Nanobody variants against a Streptomycetaceae carrier domain

The target was a carrier domain-containing protein from Streptomycetaceae, and the sequence used may represent a single domain of it. The binder was a nanobody (VHH), directed at a site formed by helices and adjoining loops.

Target sequence: MSAITIDATAEAKVRDILANSLDLDGEELTRTGLFVDEYGADSLCAIEMLSALEVAFGVTIEQDELENMVHFEAVLEVLSRAESR

Starting nanobody: QVQLQESGGGLVQPGGSLRLSCAASGFTFELYFMSWVRQAPEKGLEWVSTISSGGGRTYYKDSVKGRFTVSRDNAKNTLYLQMNSLKPEDAAQYYCARGSVWEPVFDAEGLGLRGQGTQVTVSS

This is the structural model for those sequences.
Amino acid sequence: MSAITIDATAEAKVRDILANSLDLDGEELTRTGLFVDEYGADSLCAIEMLSALEVAFGVTIEQDELENMVHFEAVLEVLSRAESR
Amino acid sequence: QVQLQESGGGLVQPGGSLRLSCAASGFTFELYFMSWVRQAPEKGLEWVSTISSGGGRTYYKDSVKGRFTVSRDNAKNTLYLQMNSLKPEDAAQYYCARGSVWEPVFDAEGLGLRGQGTQVTVSS
């Protein structure tokens, strides 16, 4: 199985998914702003993000990656190494 | 290897102040909630304070609110506890503990990753 490619279209799709999961109402998602500190995210939100990304990109993200999904750029890195289903 | 090294303890009079430091290494410090816990002689481990990964959220045991201030410097991988208006009941071995990435932990028993501690003595 091969990892997915993160191009500008995929990045925009990730941004939309994360904004929805973080309940961002028009607020800009910064590339390195920590989800916990900037947006009040918790473990339920992180699980939701992981699940939404798996569905949207057809990938499997290992549960231990939750600790790495702490800001937008880190999520892109996690997604770039996830394997297609 | 995860390492936490506490320092800054000492002997102070009641009403005095101390600033504790905790140097962290072996993990990505800025991603974790960090906590201070303490243990007085012949007592259980007691949660004192917690700070979020970016420092924007702080939590305190009721008996130390207004007297203690937790802070962190993520560029230096260091956690701090400023202790003012110290009381005899604050005397304890103080430990820095690594929490979780996503949620604060307010139970000292759930904070197993701790340093060696630094002694705070209040009296005489």

Residues are numbered sequentially along each chain, not by an antibody scheme. All structures and binding outcomes here were predicted, with no experimental affinity measurements behind them.

On the target, the site took in most of the stretch from L34 to A46, along with M49, L66, E67, M69 and V70. All three of the nanobody's binding loops reached it. In CDR1, L31 rested against target V70 and F33 against target V36. CDR2 gathered around target D37, hydrogen bonding to it through S52, S53 and the backbones of G54, G55 and G56. In CDR3, V101 lay against target E67, while E103 hydrogen bonded to target S43 and sat close to the similarly charged target D42. Between them, W102 nestled among target F35, V36, A41, D42, S43, A46, M69 and V70, with a hydrogen bond to the backbone of target L66.

Each step was built on, and compared with, the working design, meaning the best variant up to that point.

Step 1. G56D, V101P and V105T together were predicted to weaken binding. The backbone of G56 had bonded to target D37 and V101 had touched target E67, while V105 had no consistent partner. The variant could not be placed reliably, so its contacts were unknown. An aspartate near target D37 may have been repelled, or proline may have distorted CDR3. The starting nanobody remained the working design.

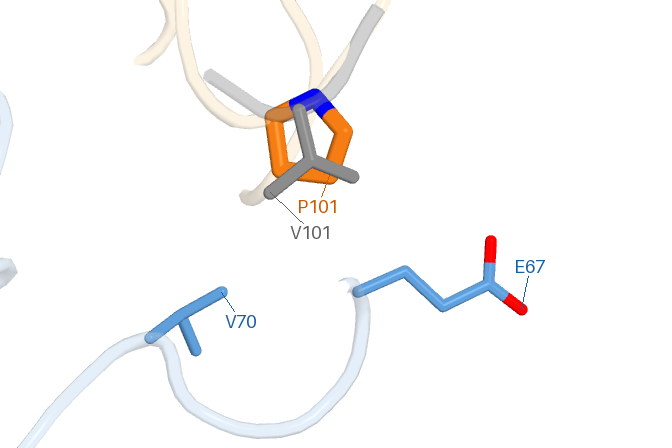
V101P beside target E67 and V70, with the old side chain in gray, the new one in orange and target residues in blue. The close-ups each come from a single predicted structure, whose polar contacts are dashed; only those that persist from model to model count as bonds in the text.

Step 2. The combination S52G, S53N and G56A scored below the working design. All three original residues had hydrogen bonded to target D37, and no dependable model of the new complex emerged. Glycine removed the hydroxyl at position 52, a plausible cost beside a carboxylate, although the other changes could also have disturbed the loop.

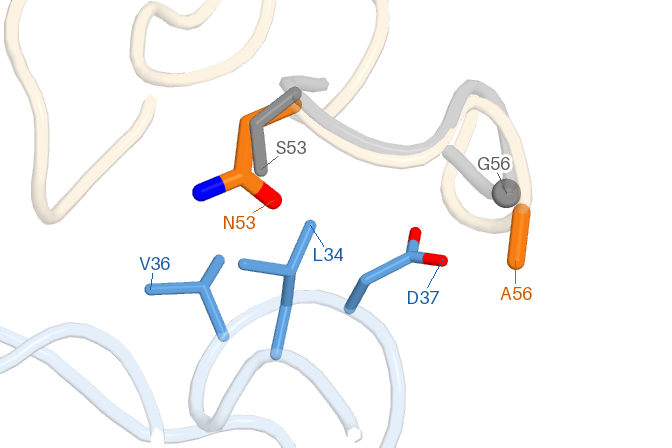
S53N and G56A near target L34, V36 and D37.

Step 3. G54E alone was predicted to destabilize the complex. G54 had offered its backbone to target D37, and the variant's binding geometry was uncertain. Glutamate may have brought unwelcome negative charge toward target D37 and E38, or the turn may have needed the conformational freedom of glycine.

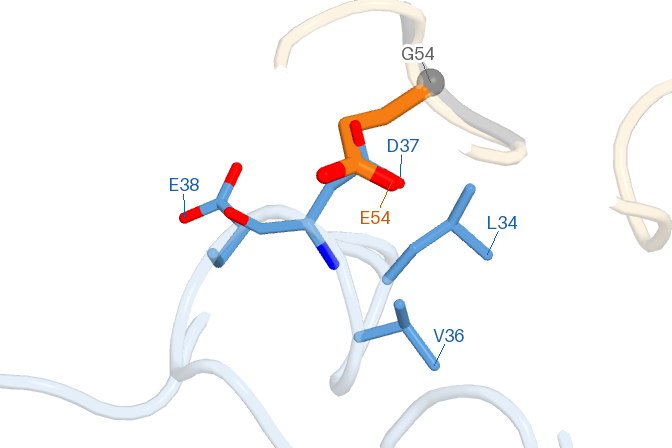
G54E overlaid on the earlier design's pose, with target L34, V36, D37 and E38.

Step 4. With G54L, R57I and W102Y, predicted binding weakened. G54 had bonded to target D37, R57 had only grazed the target, and W102 had occupied a largely nonpolar pocket. No trustworthy arrangement was found for the variant. Tyrosine might have filled that pocket less completely than tryptophan, but its effect could not be separated from the CDR2 changes.

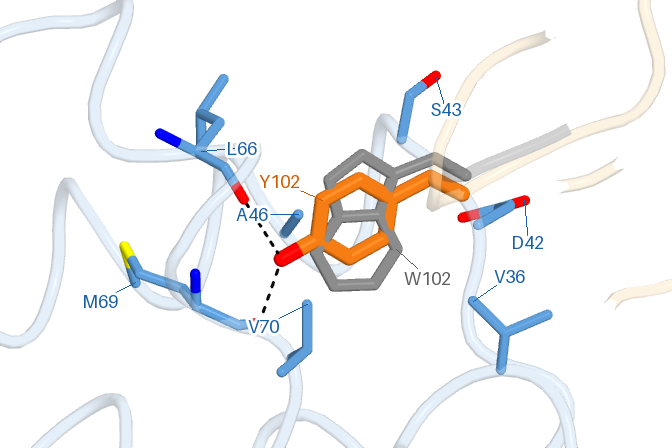
W102Y among target V36, D42, S43, A46, L66, M69 and V70.

Step 5. The single change S53P was predicted to strengthen binding greatly. Serine had hydrogen bonded to target D37, whereas proline only brushed target L34, V36 and D37. Meanwhile, binder R57 gained a hydrogen bond to the backbone of target D37. This exchange hardly explained so large a gain. Because proline restricts the backbone, it may have held CDR2 in a shape suited to the site. S53P was carried forward.

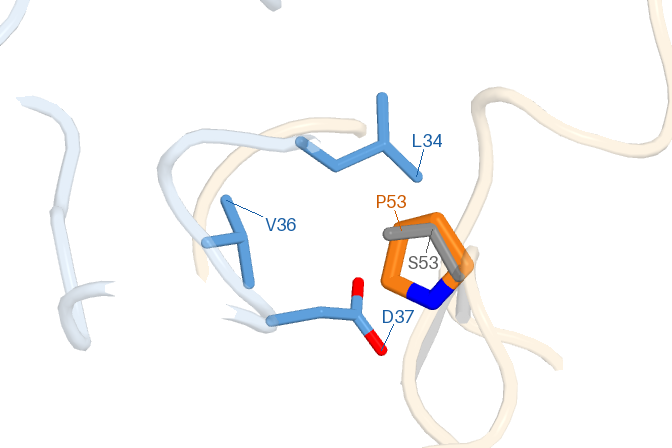
S53P next to target L34, V36 and D37.

Step 6. A variant carrying G54T, G56K and V101N scored far below the working design. T54 kept the backbone bond to target D37 and added a side-chain bond, K56 exchanged its bond to D37 for a salt bridge with target E38, and N101 bonded to the backbone of target E67. Binder L31 and P53 also gained packing. However, G55 lost its bond to target D37, R57 its bond to the backbone of target V36, and W102 its contact with target V70. The new interactions apparently could not make up for those lost.

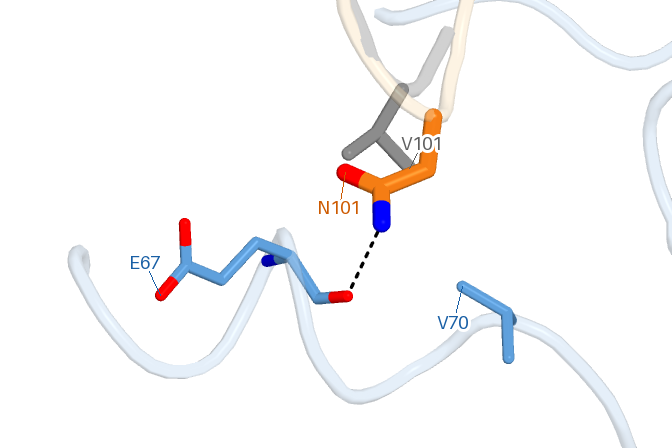
V101N alongside target E67 and V70.

Step 7. S52N, P53H and G54L were predicted to destabilize the complex severely. S52 and G54 had hydrogen bonded to target D37, with P53 lightly touching the surface between them. The new contacts could not be established. Larger side chains may have crowded the turn, and any stiffening from proline would have disappeared.

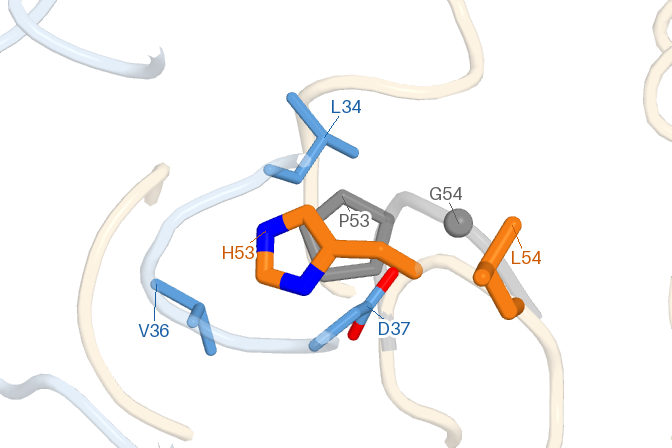
P53H and G54L by target L34, V36 and D37.

Step 8. On its own, S52R sharply weakened predicted binding. Serine had bonded to target D37, but arginine bonded to the backbone of target V36 instead. Binder G55 and G56 lost their backbone bonds to target D37, and R57 lost its bond to target V36, although L31 and V101 gained some packing. A positive charge can look attractive beside an aspartate, yet this position seemed to need a small hydrogen bond donor that left the loop undisturbed.

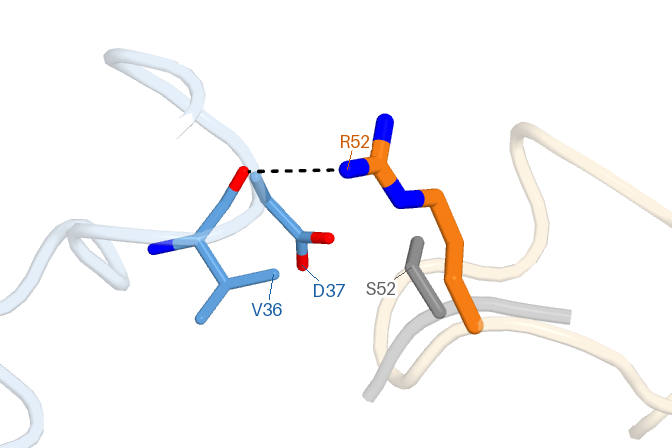
S52R with target V36 and D37.

Step 9. Introducing E30Y, P53Y and V101R gave a variant that scored far below the working design. E30 had skimmed target L34, P53 had lain lightly over target L34, V36 and D37, and V101 had rested on target E67. Without a reliable model of the complex, the cause stayed open, though losing proline and adding bulk were both candidates.

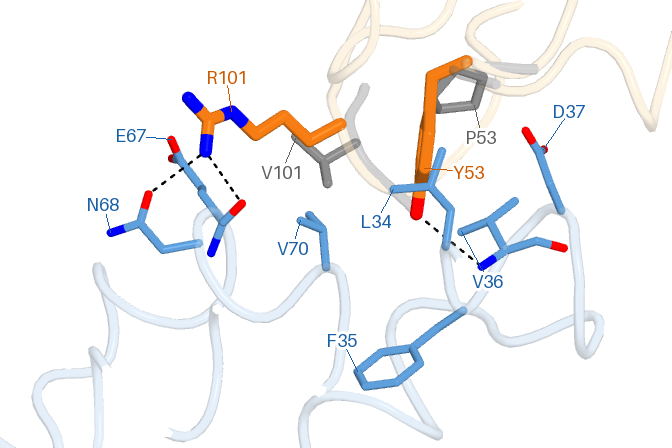
P53Y and V101R with target L34, F35, V36, D37, E67, N68 and V70.

Step 10. S52K, G56K and W102I were predicted to weaken binding greatly. S52 and G56 had bonded to target D37, and W102 had filled the pocket beside target L66. The variant had no well-defined placement. Both main contact regions were altered at once, so no single change could be blamed.

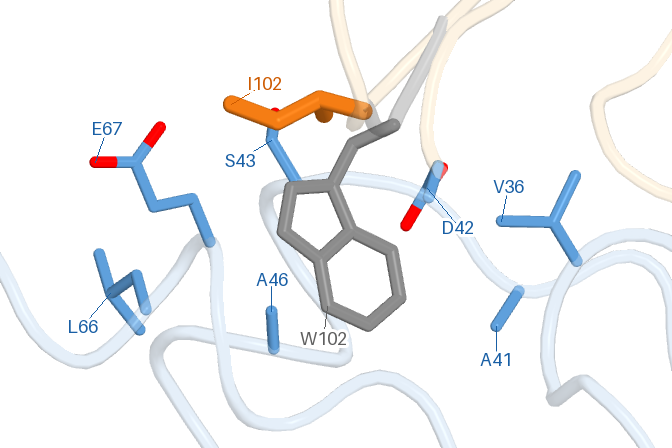
W102I superimposed on the earlier design's pose, among target V36, A41, D42, S43, A46, L66 and E67.

Step 11. A large predicted destabilization followed E30K, G55F and W102L. E30 had been peripheral, but G55 had bonded to target D37 and W102 had been extensively packed. The modelling gave no credible replacement contacts. Phenylalanine may have strained the CDR2 turn, while leucine, though hydrophobic, lacks tryptophan's broad ring and side-chain hydrogen bond donor.

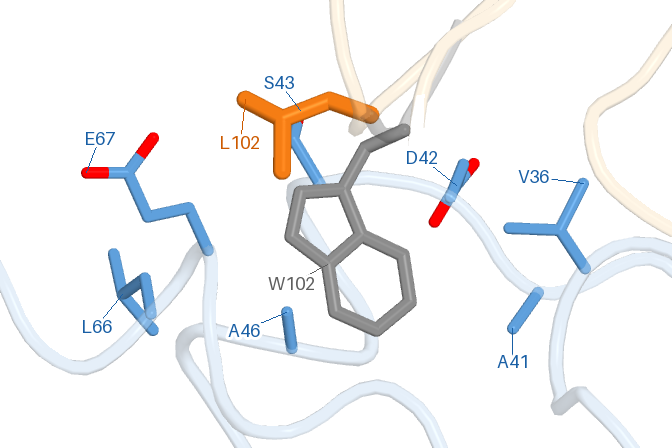
W102L placed on the earlier design's pose, with target V36, A41, D42, S43, A46, L66 and E67.

Step 12. The set F33Y, G56Y and V101I scored above the working design. Y33 still lay against target V36, and I101 against target E67. Y56 preserved the backbone bond to target D37 and added packing against that residue, showing that position 56 could accept a large side chain. The extra contact may have helped, but no change was tested alone. All three joined P53 in the working design.

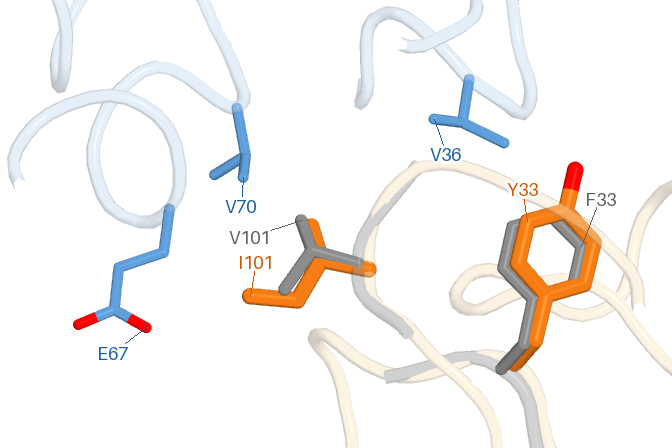
V101I and F33Y near target V36, E67 and V70.

Step 13. W102I, now by itself, was predicted to weaken binding drastically. Tryptophan had spanned the pocket from target F35 and V36 to M69 and V70 while bonding to the backbone of target L66. With isoleucine, the nanobody could not be positioned with confidence. The smaller side chain probably left the pocket underfilled, and it had no equivalent of the indole NH.

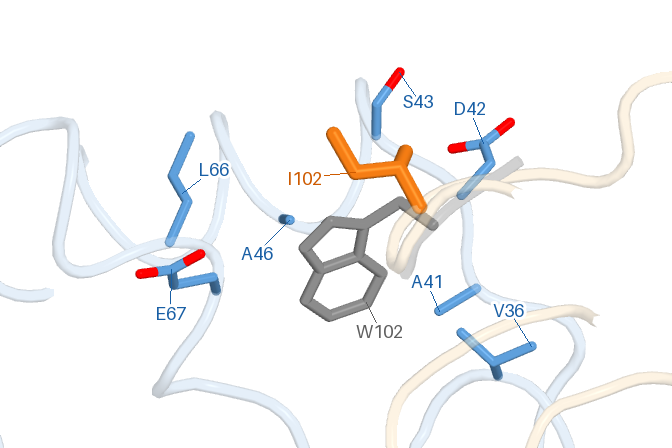
W102I mapped onto the earlier design's pose, beside target V36, A41, D42, S43, A46, L66 and E67.

Step 14. Together, L31V, Y56S and I101V were predicted to stabilize the complex. V31 maintained the contact with target V70, and the restored V101 that with target E67. S56 kept the backbone bond and packing at target D37 and added a hydrogen bond from its hydroxyl, while binder R57 lost its bond to the D37 backbone. Another small donor at the carboxylate was a plausible benefit, though it was not isolated. These changes were all carried forward.

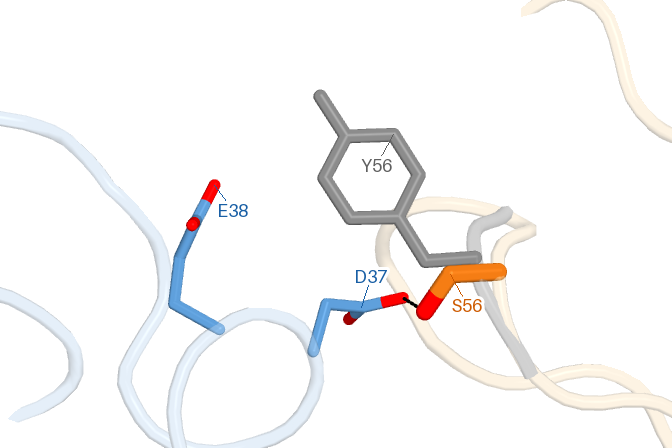
Y56S beside target D37 and E38.

Step 15. With E30D, S52P and R57L, the nanobody scored far below the working design. Position 30 still only grazed target L34. P52 lacked serine's hydrogen bond to target D37, and L57 had no lasting contact where arginine had bonded to the backbone of target V36. Binder G55 and S56 lost their backbone bonds to target D37 and P53 its packing against target V36, although V101 gained contact with target V70. As in step 8, replacing S52 coincided with a wider loosening of CDR2.

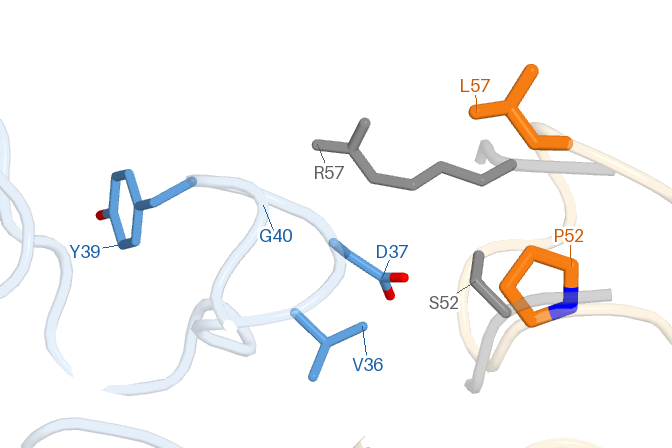
R57L and S52P with target V36, D37, Y39 and G40.

Step 16. The lone change V101H was predicted to destabilize the complex greatly. Histidine lay against target E67 just as valine had, so the contacts did not explain the result. A compact, branched, nonpolar side chain may have fitted better next to binder W102. The working design kept valine.

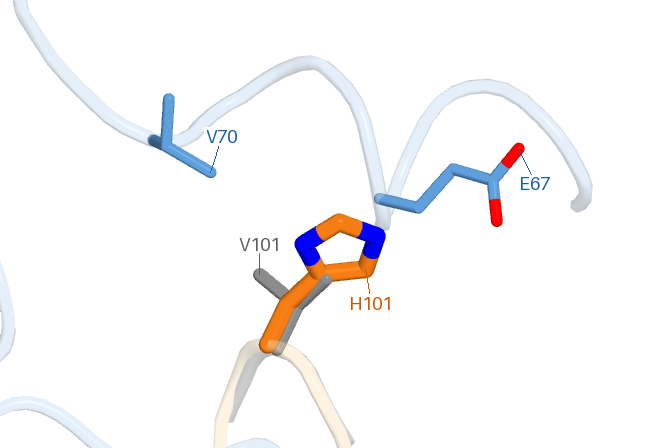
V101H next to target E67 and V70.

The best design overall came from step 14. It carried L31V, F33Y, S53P and G56S, and was predicted to bind far more strongly than the starting nanobody.

Final nanobody: QVQLQESGGGLVQPGGSLRLSCAASGFTFEVYYMSWVRQAPEKGLEWVSTISPGGSRTYYKDSVKGRFTVSRDNAKNTLYLQMNSLKPEDAAQYYCARGSVWEPVFDAEGLGLRGQGTQVTVSS

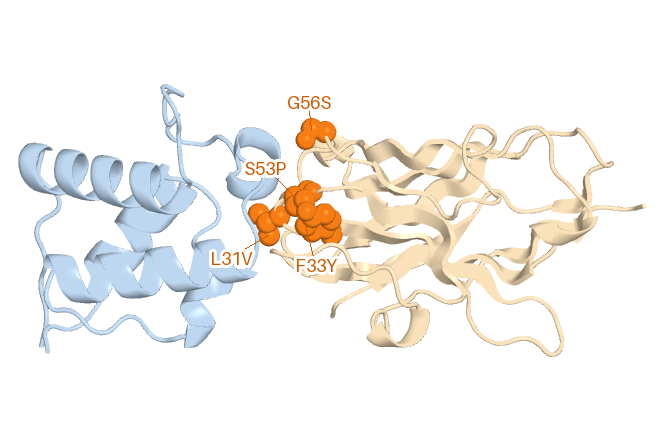
The whole final complex, with the target in pale blue, the binder in pale orange and side chains that differ from the start as orange spheres.

The predictions favored a binder with two anchors. One was tryptophan at position 102, filling the target's largely nonpolar pocket and bonding to the backbone of target L66. The other was a compact CDR2 wrapped around target D37, with serine hydroxyls at 52 and 56, glycines at 54 and 55, and proline at 53, the clearest individual gain. Around these, the preferred design placed V31 on target V70, Y33 and R57 at target V36, and a small branched residue at 101 against target E67. Binder E103 bonded to target S43 but was never varied.

The predictions disfavored smaller residues at 102, arginine at 52, glutamate at 54 and histidine at 101. Every variant that replaced binder S52, G54, G55 or R57 scored lower, though usually with other changes present. Above all, they favored preserving the tryptophan and the hydrogen bond network around target D37 over adding charge or contacts at their expense.